# Antibody contacts with a Bacillota DUF739 family protein

The target was a DUF739 family protein from Bacillota: MKTNKLKGKITETKKNYLDCAKALNISTTSFSNKINGKSSFKVEEAVKLSKYLNLSYDEKVDIFLS

The starting antibody Fv, numbered sequentially along each chain, was: VH: QVQLVESGGGVAQPGRSLRLSCAASGFTSRYVGSHWVRQAPGKGLEWVAGINDRGDSAYYTDSVKGRFTISRDNSRSTLYLDINSLRAEDTAVYYCARIYMDEDFPVKMLWGLGTLVTVSS VL: DIQVTQSPSSLSAFVGDRVTITCRASQGNNLFFNWYQQKPGRAPKLLISSATNLERGVPSRFTASGSGTHFTLTISSLQPEDFATYYCQQPLSPGTLAFGGGTKVDIK

Here is the predicted structure of the unmutated complex.
């Protein structure tokens, strides 16, 4: 996962880690661990986050599948 | 129903070249990337080469760098592997494989039937 | 850069046995960790996608789990049709894959 590209997209959409954690219905600590590569996103979480950040197909591939 | 069909395999002498082709039929899914994977007789699966959906980045395992070229046509329906300077260790069944998502995650892989390349002296 | 270690390389088991196959990856990515079954003379068949997602038509006796860099495939009650070679496949960029060395499951 390209963590810096994902963090950049969060900033670009004018969101923060709290907003993202709420969107995934997880704690901010849990989200921080996932965004920093300390734990992995579940399929359901990757889907929800992708929709929340309005990621394109190409952006999902570039960020999550690397 | 998407099907991948490889062709272009056969018997070749060392130092010769072959072009493998992989055609997709019944195509409806977005591809994430396209790959060639080979399996020598009695051996495991070995990734050989890959190309992203845009076709602007190609990647190779170390043992084939400089000899193999992965490419595709402008329609994205046909994937190629140009195998140059063939060696005996290149003898394998070559599978075309494509990575796709239906709507979203999870990511899946579609396999072709395989084409045999035999390099004999 | 991604390296995969699969174990065991082979095993023999009776019908009805529970078997477990393990893969260790140098980097973890559950979204793209897959398991394949291959029978002689055939292309590999996708069993498990994204570490835990059972593909359609795959029997419920197949389960998989993964955490960090440690991933397992379990067959709860081995059937005659399950004797095959199993491969794990690591997370990748769009252009690279890595496969485990395979586990051959034989009838005892």
């Amino acid at each position: 996962m390209k963590t810096n590209k994902l963090k950049g997209k969060i900033t670009e959409t004018k969101k923060n880690y709290l907003d993202c954690a709420k969107a995934l219905n997880i704690s901010t600590t849990s989200f921080s661990n996932k965004i920093n590569g300390k734990s992995s996103f579940k399929v359901e979480e990757a889907v929800k986050l992708s929709k929340y950040l309005n990621l394109s197909y190409d952006e999902k591939v570039d960020i999550f599948l690397s | 129903q998407v099907q991948l069909v490889e062709s272009g395999g056969g018997v070749a002498q060392p130092g010769r070249s072959l072009r493998l082709s992989c055609a997709a039929s019944g195509f409806t899914s977005r591809y994430v990337g396209s790959h060639w994977v080979r399996q020598a007789p009695g051996k495991g699966l070995e990734w050989v080469a890959g190309i992203n959906d845009r076709g602007d980045s190609a990647y190779y395992t170390d043992s084939v760098k400089g000899r193999f070229t992965i490419s595709r046509d402008n329609s994205r329906s046909t994937l190629y592997l140009d195998i140059n300077s063939l060696r005996a260790e290149d003898t394998a069944v070559y599978y075309c494989a494509r990575i796709y998502m239906d709507e979203d995650f999870p990511v899946k892989m579609l396999w072709g039937l395989g084409t045999l390349v035999t390099v004999s002296s | 850069d991604i390296q995969v270690t699969q174990s065991p390389s082979s095993l023999s088991a009776f019908v009805g046995d529970r078997v477990t196959i393990t893969c260790r990856a140098s980097q973890g990515n559950n979204l793209f960790f897959n398991w394949y079954q291959q029978k002689p003379g055939r292309a590999p068949k996708l069993l498990i996608s994204s570490a835990t997602n059972l593909e359609r038509g795959v029997p419920s006796r197949f389960t998989a789990s993964g955490s960090g860099t440690h991933f397992t495939l379990t067959i709860s009650s081995l059937q005659p049709e399950d004797f095959a070679t199993y491969y794990c496949q690591q997370p990748l960029s769009p252009g690279t894959l890595a496969f485990g060395g395979g586990t051959k499951v034989d009838i005892k």

All structures and effects on binding here are a prediction model's best guesses, not measurements.

## The heavy-chain loops and light-chain CDR1

The first variant combined heavy-chain V32P/F105I. Val32 had rested on target Val61 and Leu65, while Phe105 had covered target Ala46, Val47, Lys60, Phe64 and Leu65. The pair ranked worse than the starting sequence and could not be docked reliably. Proline may have distorted its loop, or beta-branched isoleucine may have fitted this largely hydrophobic patch poorly.

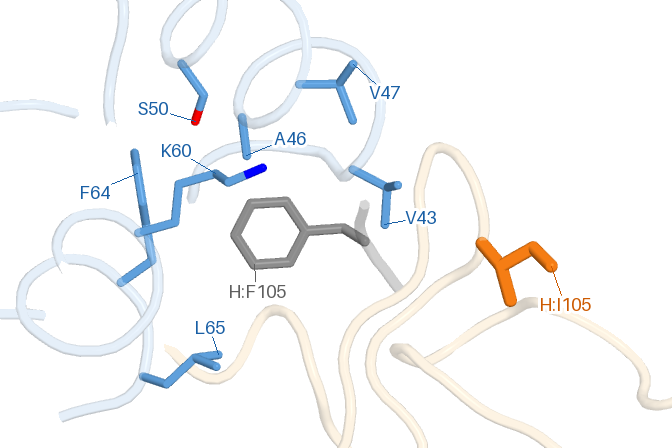
Heavy-chain F105I overlaid on the parent pose, with the old side chain gray, the new one orange, and target residues including Val47 and Phe64 blue. In every panel, a dashed line is a polar contact in that particular model; the text counts only contacts that most of the models share.

Next, heavy-chain R30L accompanied light-chain N29Q/L92F. Arg30 had made packing and backbone hydrogen-bond contacts with target Tyr57, Asn29 had hydrogen-bonded to the backbone of target Phe64, and Leu92 had lacked a regular partner. The combination was predicted to be harmful. No dependable pose emerged, so disrupted hydrogen bonding was only one possible cause.

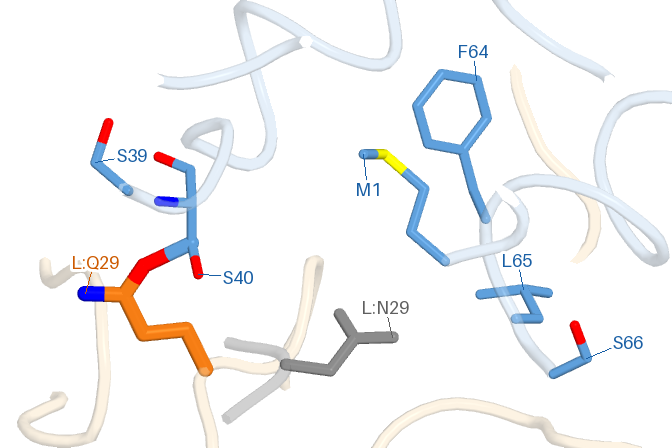
Light-chain N29Q with target Ser40, Phe64 and Ser66.

Heavy-chain R54K replaced an arginine with no consistent target contact. It ranked about the same, and the parent sequence was kept. Lysine preserved the charge and found no partner either, which probably explained the neutral result, although light-chain Pro94 now touched target Ser66.

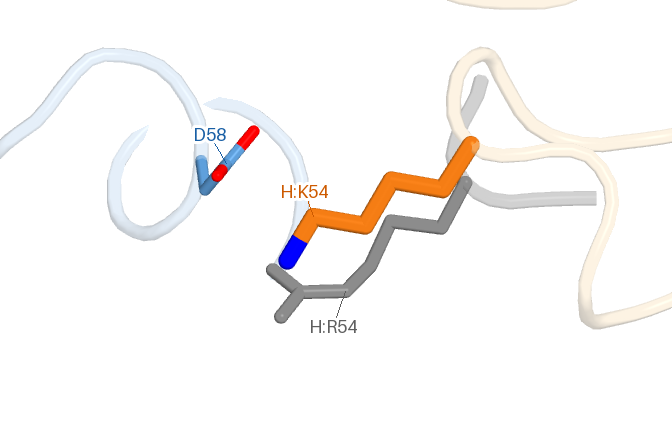
Heavy-chain R54K with target Asp58.

Light-chain N30S/F32Y/S50M altered Asn30, which had leaned on target Ser40, along with Phe32 and Ser50, which had grazed target Leu65 and Val43, respectively. The modelled interaction got weaker. The binder's placement became uncertain, and no single change could be blamed.

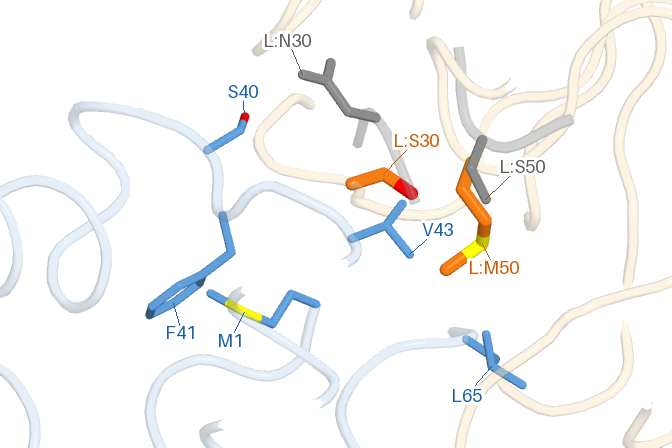
Light-chain S50M and N30S with target Ser40, Phe41 and Val43.

Heavy-chain D104F came with light-chain G28A/S93D. Asp104 had touched target Val47 and formed a salt bridge with target Lys60, Gly28 had brushed target Ser40, and Ser93 had made no lasting contact. This variant ranked worse and lacked a trustworthy pose. Phenylalanine cannot form a salt bridge, but the light-chain changes could equally have been responsible.

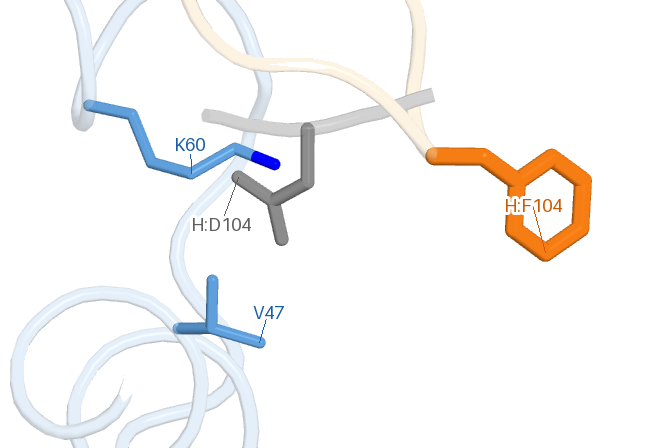
Heavy-chain D104F overlaid on the parent pose, with target Val47 and Lys60.

## Light-chain CDR3 and target Leu65

Light-chain P91V/P94Q replaced two prolines, neither in steady contact with the target. It ranked better and became the parent sequence. Val91 only skimmed target Leu65, whereas Gln94 packed against target Val61 and Leu65 and made a backbone-to-backbone hydrogen bond with the latter. Removing prolines restores backbone NH groups and flexibility, which may have let the loop settle against the target.

Elsewhere, heavy-chain Met101 reached target Val61 and light-chain Phe32 reached target Phe64. Heavy-chain Asp104 lost both its contacts, including the salt bridge, and heavy-chain Phe105 left target Leu65.

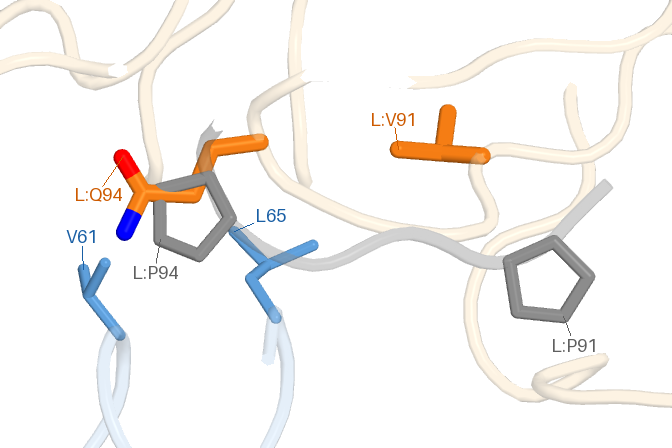
Light-chain P91V/P94Q with target Val61 and Leu65.

## Light-chain CDR1 and the target's Ser40 loop

Light-chain L31M changed a leucine lying against target Val43, Ala46 and Phe64. It was predicted to be helpful and was carried forward. Met31 kept those partners and added target Phe41 and Lys42, probably because its longer, unbranched side chain could reach further. Light-chain Asn30 gained a backbone hydrogen bond to target Ser40, light-chain Phe32 met target Val43, and the heavy-chain Asp104 salt bridge returned.

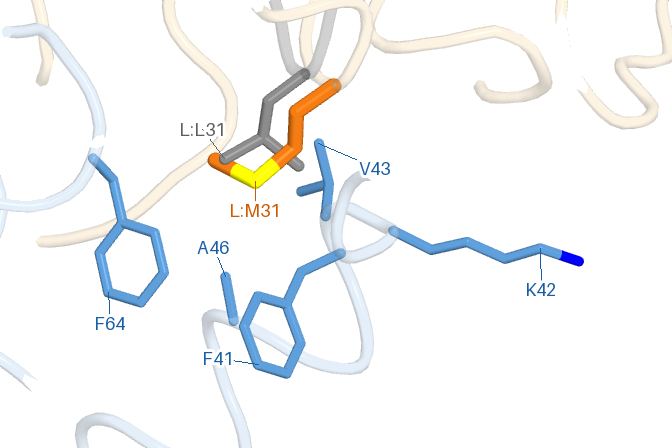
Light-chain L31M with target Phe41, Lys42, Val43, Ala46 and Phe64.

Light-chain N30H/F32Y changed both neighbours of that methionine. Asn30 had hydrogen-bonded to target Ser40, and Phe32 had sat against target Val43 and Leu65. The variant ranked far worse, with no convincing docking. Histidine may have missed asparagine's bonding geometry, or the tyrosine hydroxyl may have been unwelcome among nonpolar side chains.

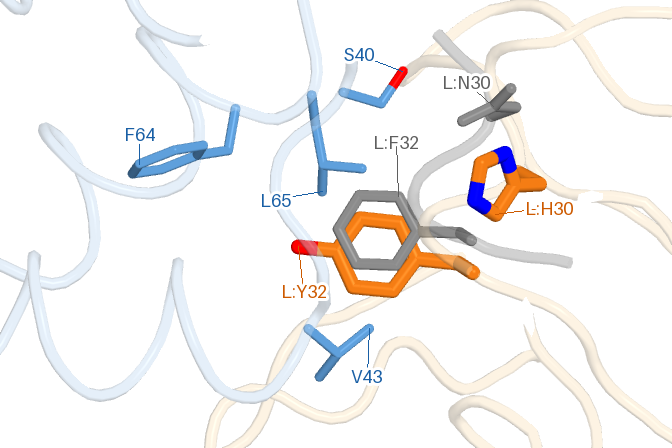
Light-chain N30H/F32Y with target Ser40, Val43, Phe64 and Leu65.

Light-chain N30Q lengthened the amide side chain facing target Ser40 by one methylene. This weakened the modelled interaction. Gln30 lost the Ser40 hydrogen bonds and merely brushed target Lys42, suggesting that reach mattered as well as polarity. In the heavy chain, Val32 gained contact with target Tyr57 and Asp104 lost its salt bridge.

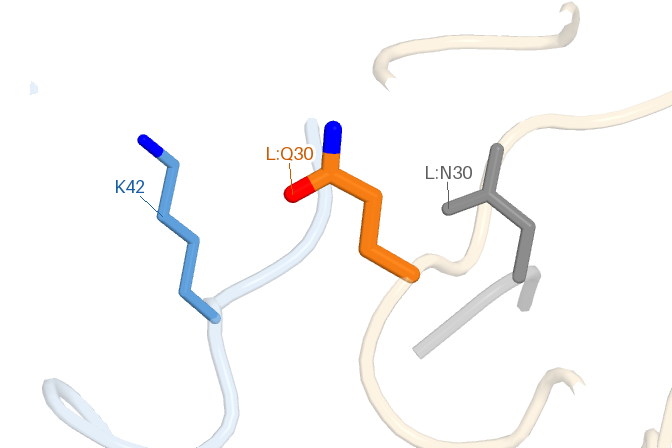
Light-chain N30Q with target Lys42, the parent binder overlaid on the new pose.

## Around target Val43 and the C-terminus

Light-chain S93M enlarged a serine that by then rested against target Ser66. It was predicted to be very harmful, and the complex could not be modelled confidently. Perhaps only a small or polar residue suited this spot beside the target's terminus.

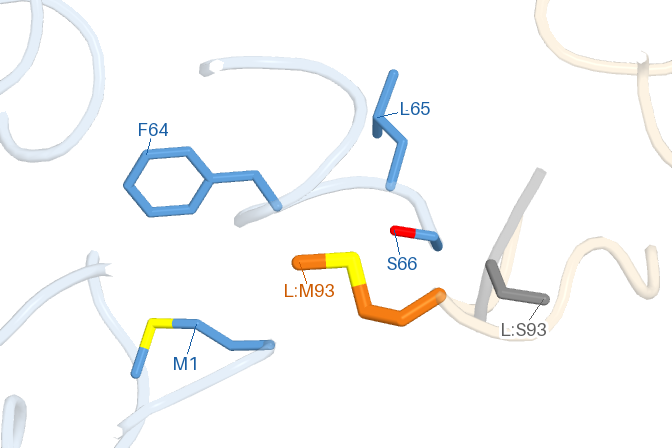
Light-chain S93M with target Met1, Phe64, Leu65 and Ser66.

Heavy-chain R30I/F105R was combined with light-chain S50V. Arg30 had contacted target Tyr57 and formed a salt bridge with target Asp58. Phe105 had covered target Ala46, Val47, Lys60 and Phe64, and Ser50 had touched target Val43. The ranking was far worse, and no reliable pose was found. A positive charge in a hydrophobic patch beside a lysine was a plausible cause, though it was not tested alone.

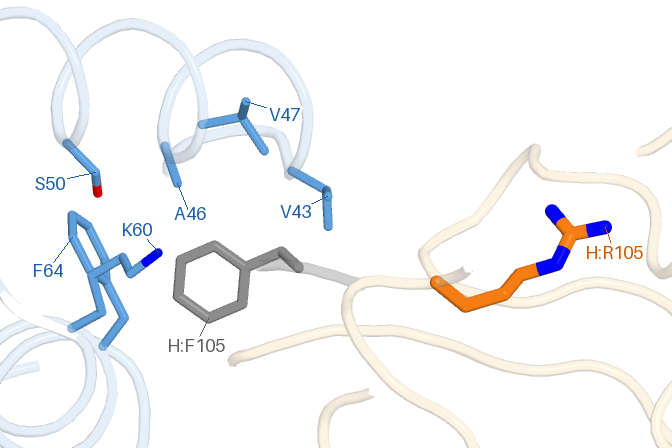
Heavy-chain F105R overlaid on the parent pose, with target Ala46, Val47, Lys60 and Phe64.

Light-chain Q94G removed the side chain of the residue that had packed against and hydrogen-bonded to target Leu65. The modelled interaction got much weaker, leaving the docking unresolved. Glycine can still form backbone hydrogen bonds, so lost packing or an overly mobile loop seemed the likelier explanation.

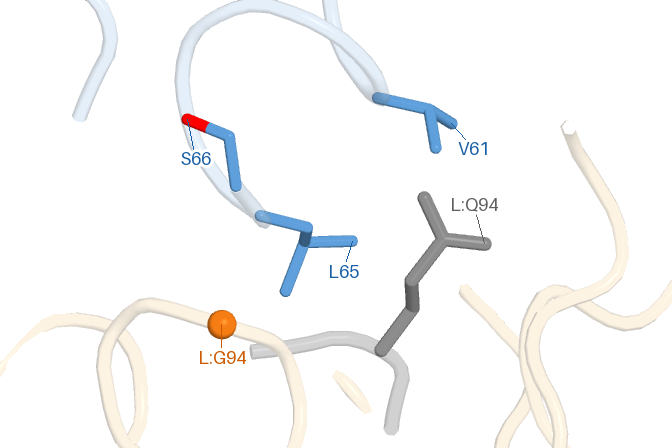
Light-chain Q94G overlaid on the parent pose, with target Val61, Leu65 and Ser66.

Heavy-chain F105Y with light-chain S93R added a hydroxyl to the ring on the target's Val47 patch and replaced the serine beside target Ser66. Together they ranked far worse and gave no credible pose. Burying a hydroxyl can be costly, but the S93M result suggested that a long side chain at light-chain 93 could have been enough.

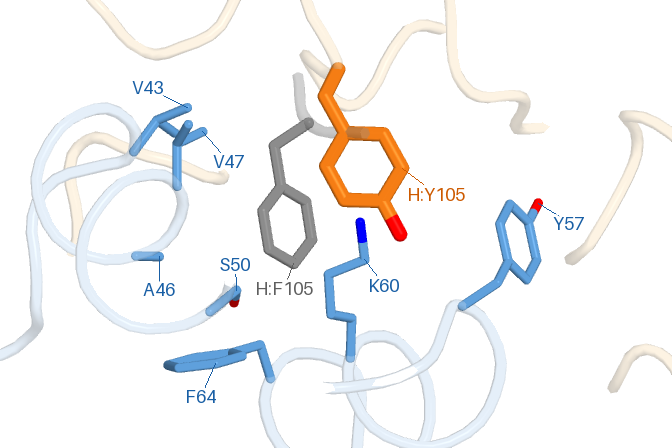
Heavy-chain F105Y overlaid on the parent pose, with target Val47, Ser50, Lys60 and Phe64.

Light-chain S50R put a long, charged residue where serine had touched target Val43. The change was predicted to be harmful. Arg50 still contacted Val43, but the heavy-chain Asp104 salt bridge and the backbone hydrogen bond from light-chain Asn30 to target Ser40 disappeared. The extra bulk may have shifted the binder.

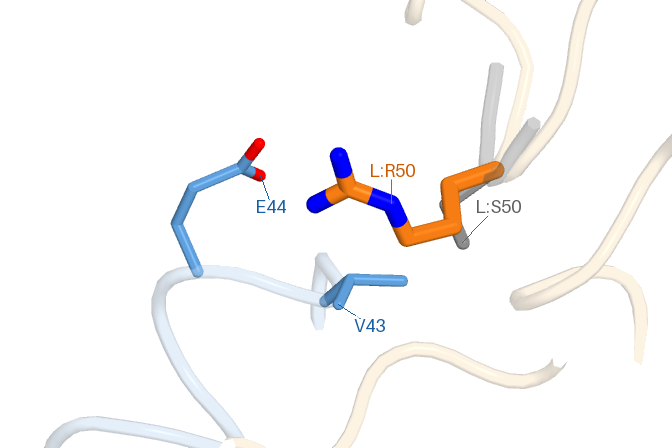
Light-chain S50R with target Val43 and Glu44.

Light-chain M31L/V91P restored two starting residues. Met31 had spanned target Phe41, Lys42, Val43, Ala46 and Phe64, while Val91 had lightly touched target Leu65. This ranked far worse than the parent sequence. Leu31 no longer reached Phe41 or Lys42, Pro91 had no regular partner, and light-chain Phe32 and Ser93 lost contact with target Val43 and Ser66. New heavy-chain packing on target Leu65 apparently did not compensate. The result fitted a role for methionine's reach, though proline may also have contributed.

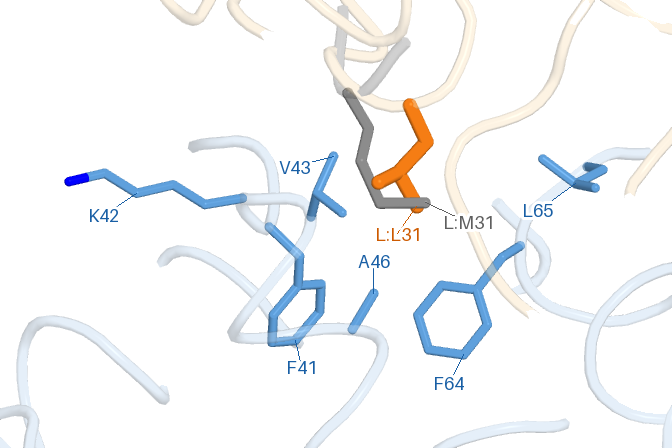
Light-chain M31L with target Phe41, Lys42, Val43 and Phe64.

## The heavy chain along the target's helices

Heavy-chain F105L/P106H was paired with light-chain Q94P. Phe105 had lain across target Ala46, Val47, Lys60 and Phe64, Pro106 had grazed target Val43, and Gln94 had held target Leu65 through packing and a backbone hydrogen bond. The variant ranked better and became the parent sequence.

Leu105 kept all its predecessor's partners except Phe64, His106 still only grazed Val43, and Pro94 packed against Leu65 without the hydrogen bond. Heavy-chain Arg54 now engaged target Asp58, and light-chain Asn29 bonded to the backbone of target Ser66. Heavy-chain Glu103 and Asp104 lost their polar links to target Lys60, and light-chain Asn30 lost its backbone bond to target Ser40. The binder may have reseated more favorably, but no single change could take the credit.

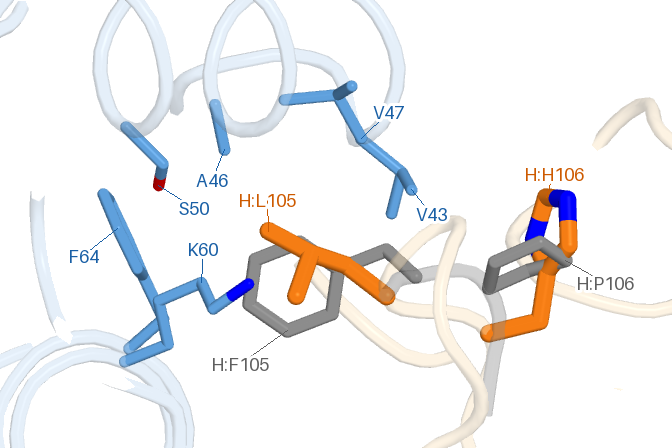
Heavy-chain F105L/P106H with target Val43, Ala46, Val47, Lys60 and Phe64.

Heavy-chain R54S came with light-chain E55L. Arg54 had packed against target Asp58 and Val61, also forming a salt bridge with Asp58 and a hydrogen bond to its backbone. Glu55 had no persistent target contact. The modelled interaction got weaker, so the parent sequence stayed. Ser54 kept none of those contacts, which probably outweighed a new salt bridge between heavy-chain Glu103 and target Lys60, although an effect of E55L could not be excluded.

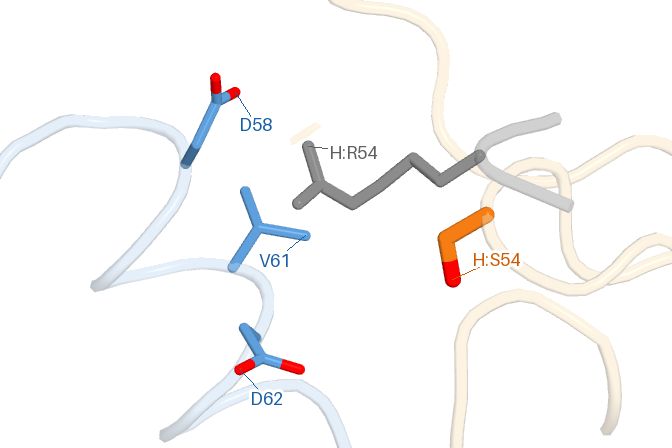
Heavy-chain R54S with target Asp58, Val61 and Asp62.

## The whole interface

The best design carried heavy-chain F105L/P106H and light-chain L31M/P91V, with light-chain 94 back at its original proline. It ranked far better than the start, and its interface was predicted with confidence.

Its sequence was: VH: QVQLVESGGGVAQPGRSLRLSCAASGFTSRYVGSHWVRQAPGKGLEWVAGINDRGDSAYYTDSVKGRFTISRDNSRSTLYLDINSLRAEDTAVYYCARIYMDEDLHVKMLWGLGTLVTVSS VL: DIQVTQSPSSLSAFVGDRVTITCRASQGNNMFFNWYQQKPGRAPKLLISSATNLERGVPSRFTASGSGTHFTLTISSLQPEDFATYYCQQVLSPGTLAFGGGTKVDIK

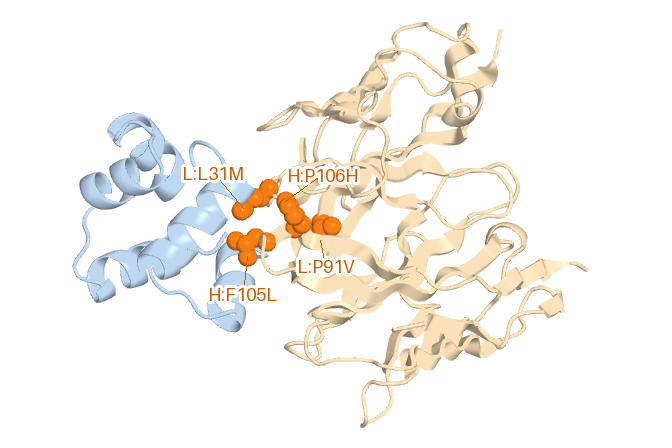
The final complex, with the target pale blue, the binder pale orange, and side chains that differ from the start as orange spheres.

The predictions favored hydrophobic coverage of target Val43, Ala46, Val47, Tyr57, Val61, Phe64 and Leu65. Light-chain Met31, Phe32 and Pro94 supplied it together with heavy-chain Val32, Met101, Leu105 and Val107. A long, flexible methionine at light-chain 31 was the only improvement isolated by a single change. Heavy-chain 105 accommodated leucine or phenylalanine, and light-chain 94 accommodated proline or glutamine.

Around that surface, the models favored polar side chains of suitable length: light-chain Asn30 for target Ser40, light-chain Asn29 for the target's C-terminal backbone, and, in the final pose, heavy-chain Arg54 for target Asp58. A salt bridge to target Lys60 appeared dispensable.

In the light chain, the predictions argued against glutamine at 30, glycine at 94, and long side chains in place of Ser50 or Ser93. Tyrosine at light-chain 32 and isoleucine, arginine or tyrosine at heavy-chain 105 also appeared in worse-ranked variants, but always alongside other changes, so those warnings were less certain.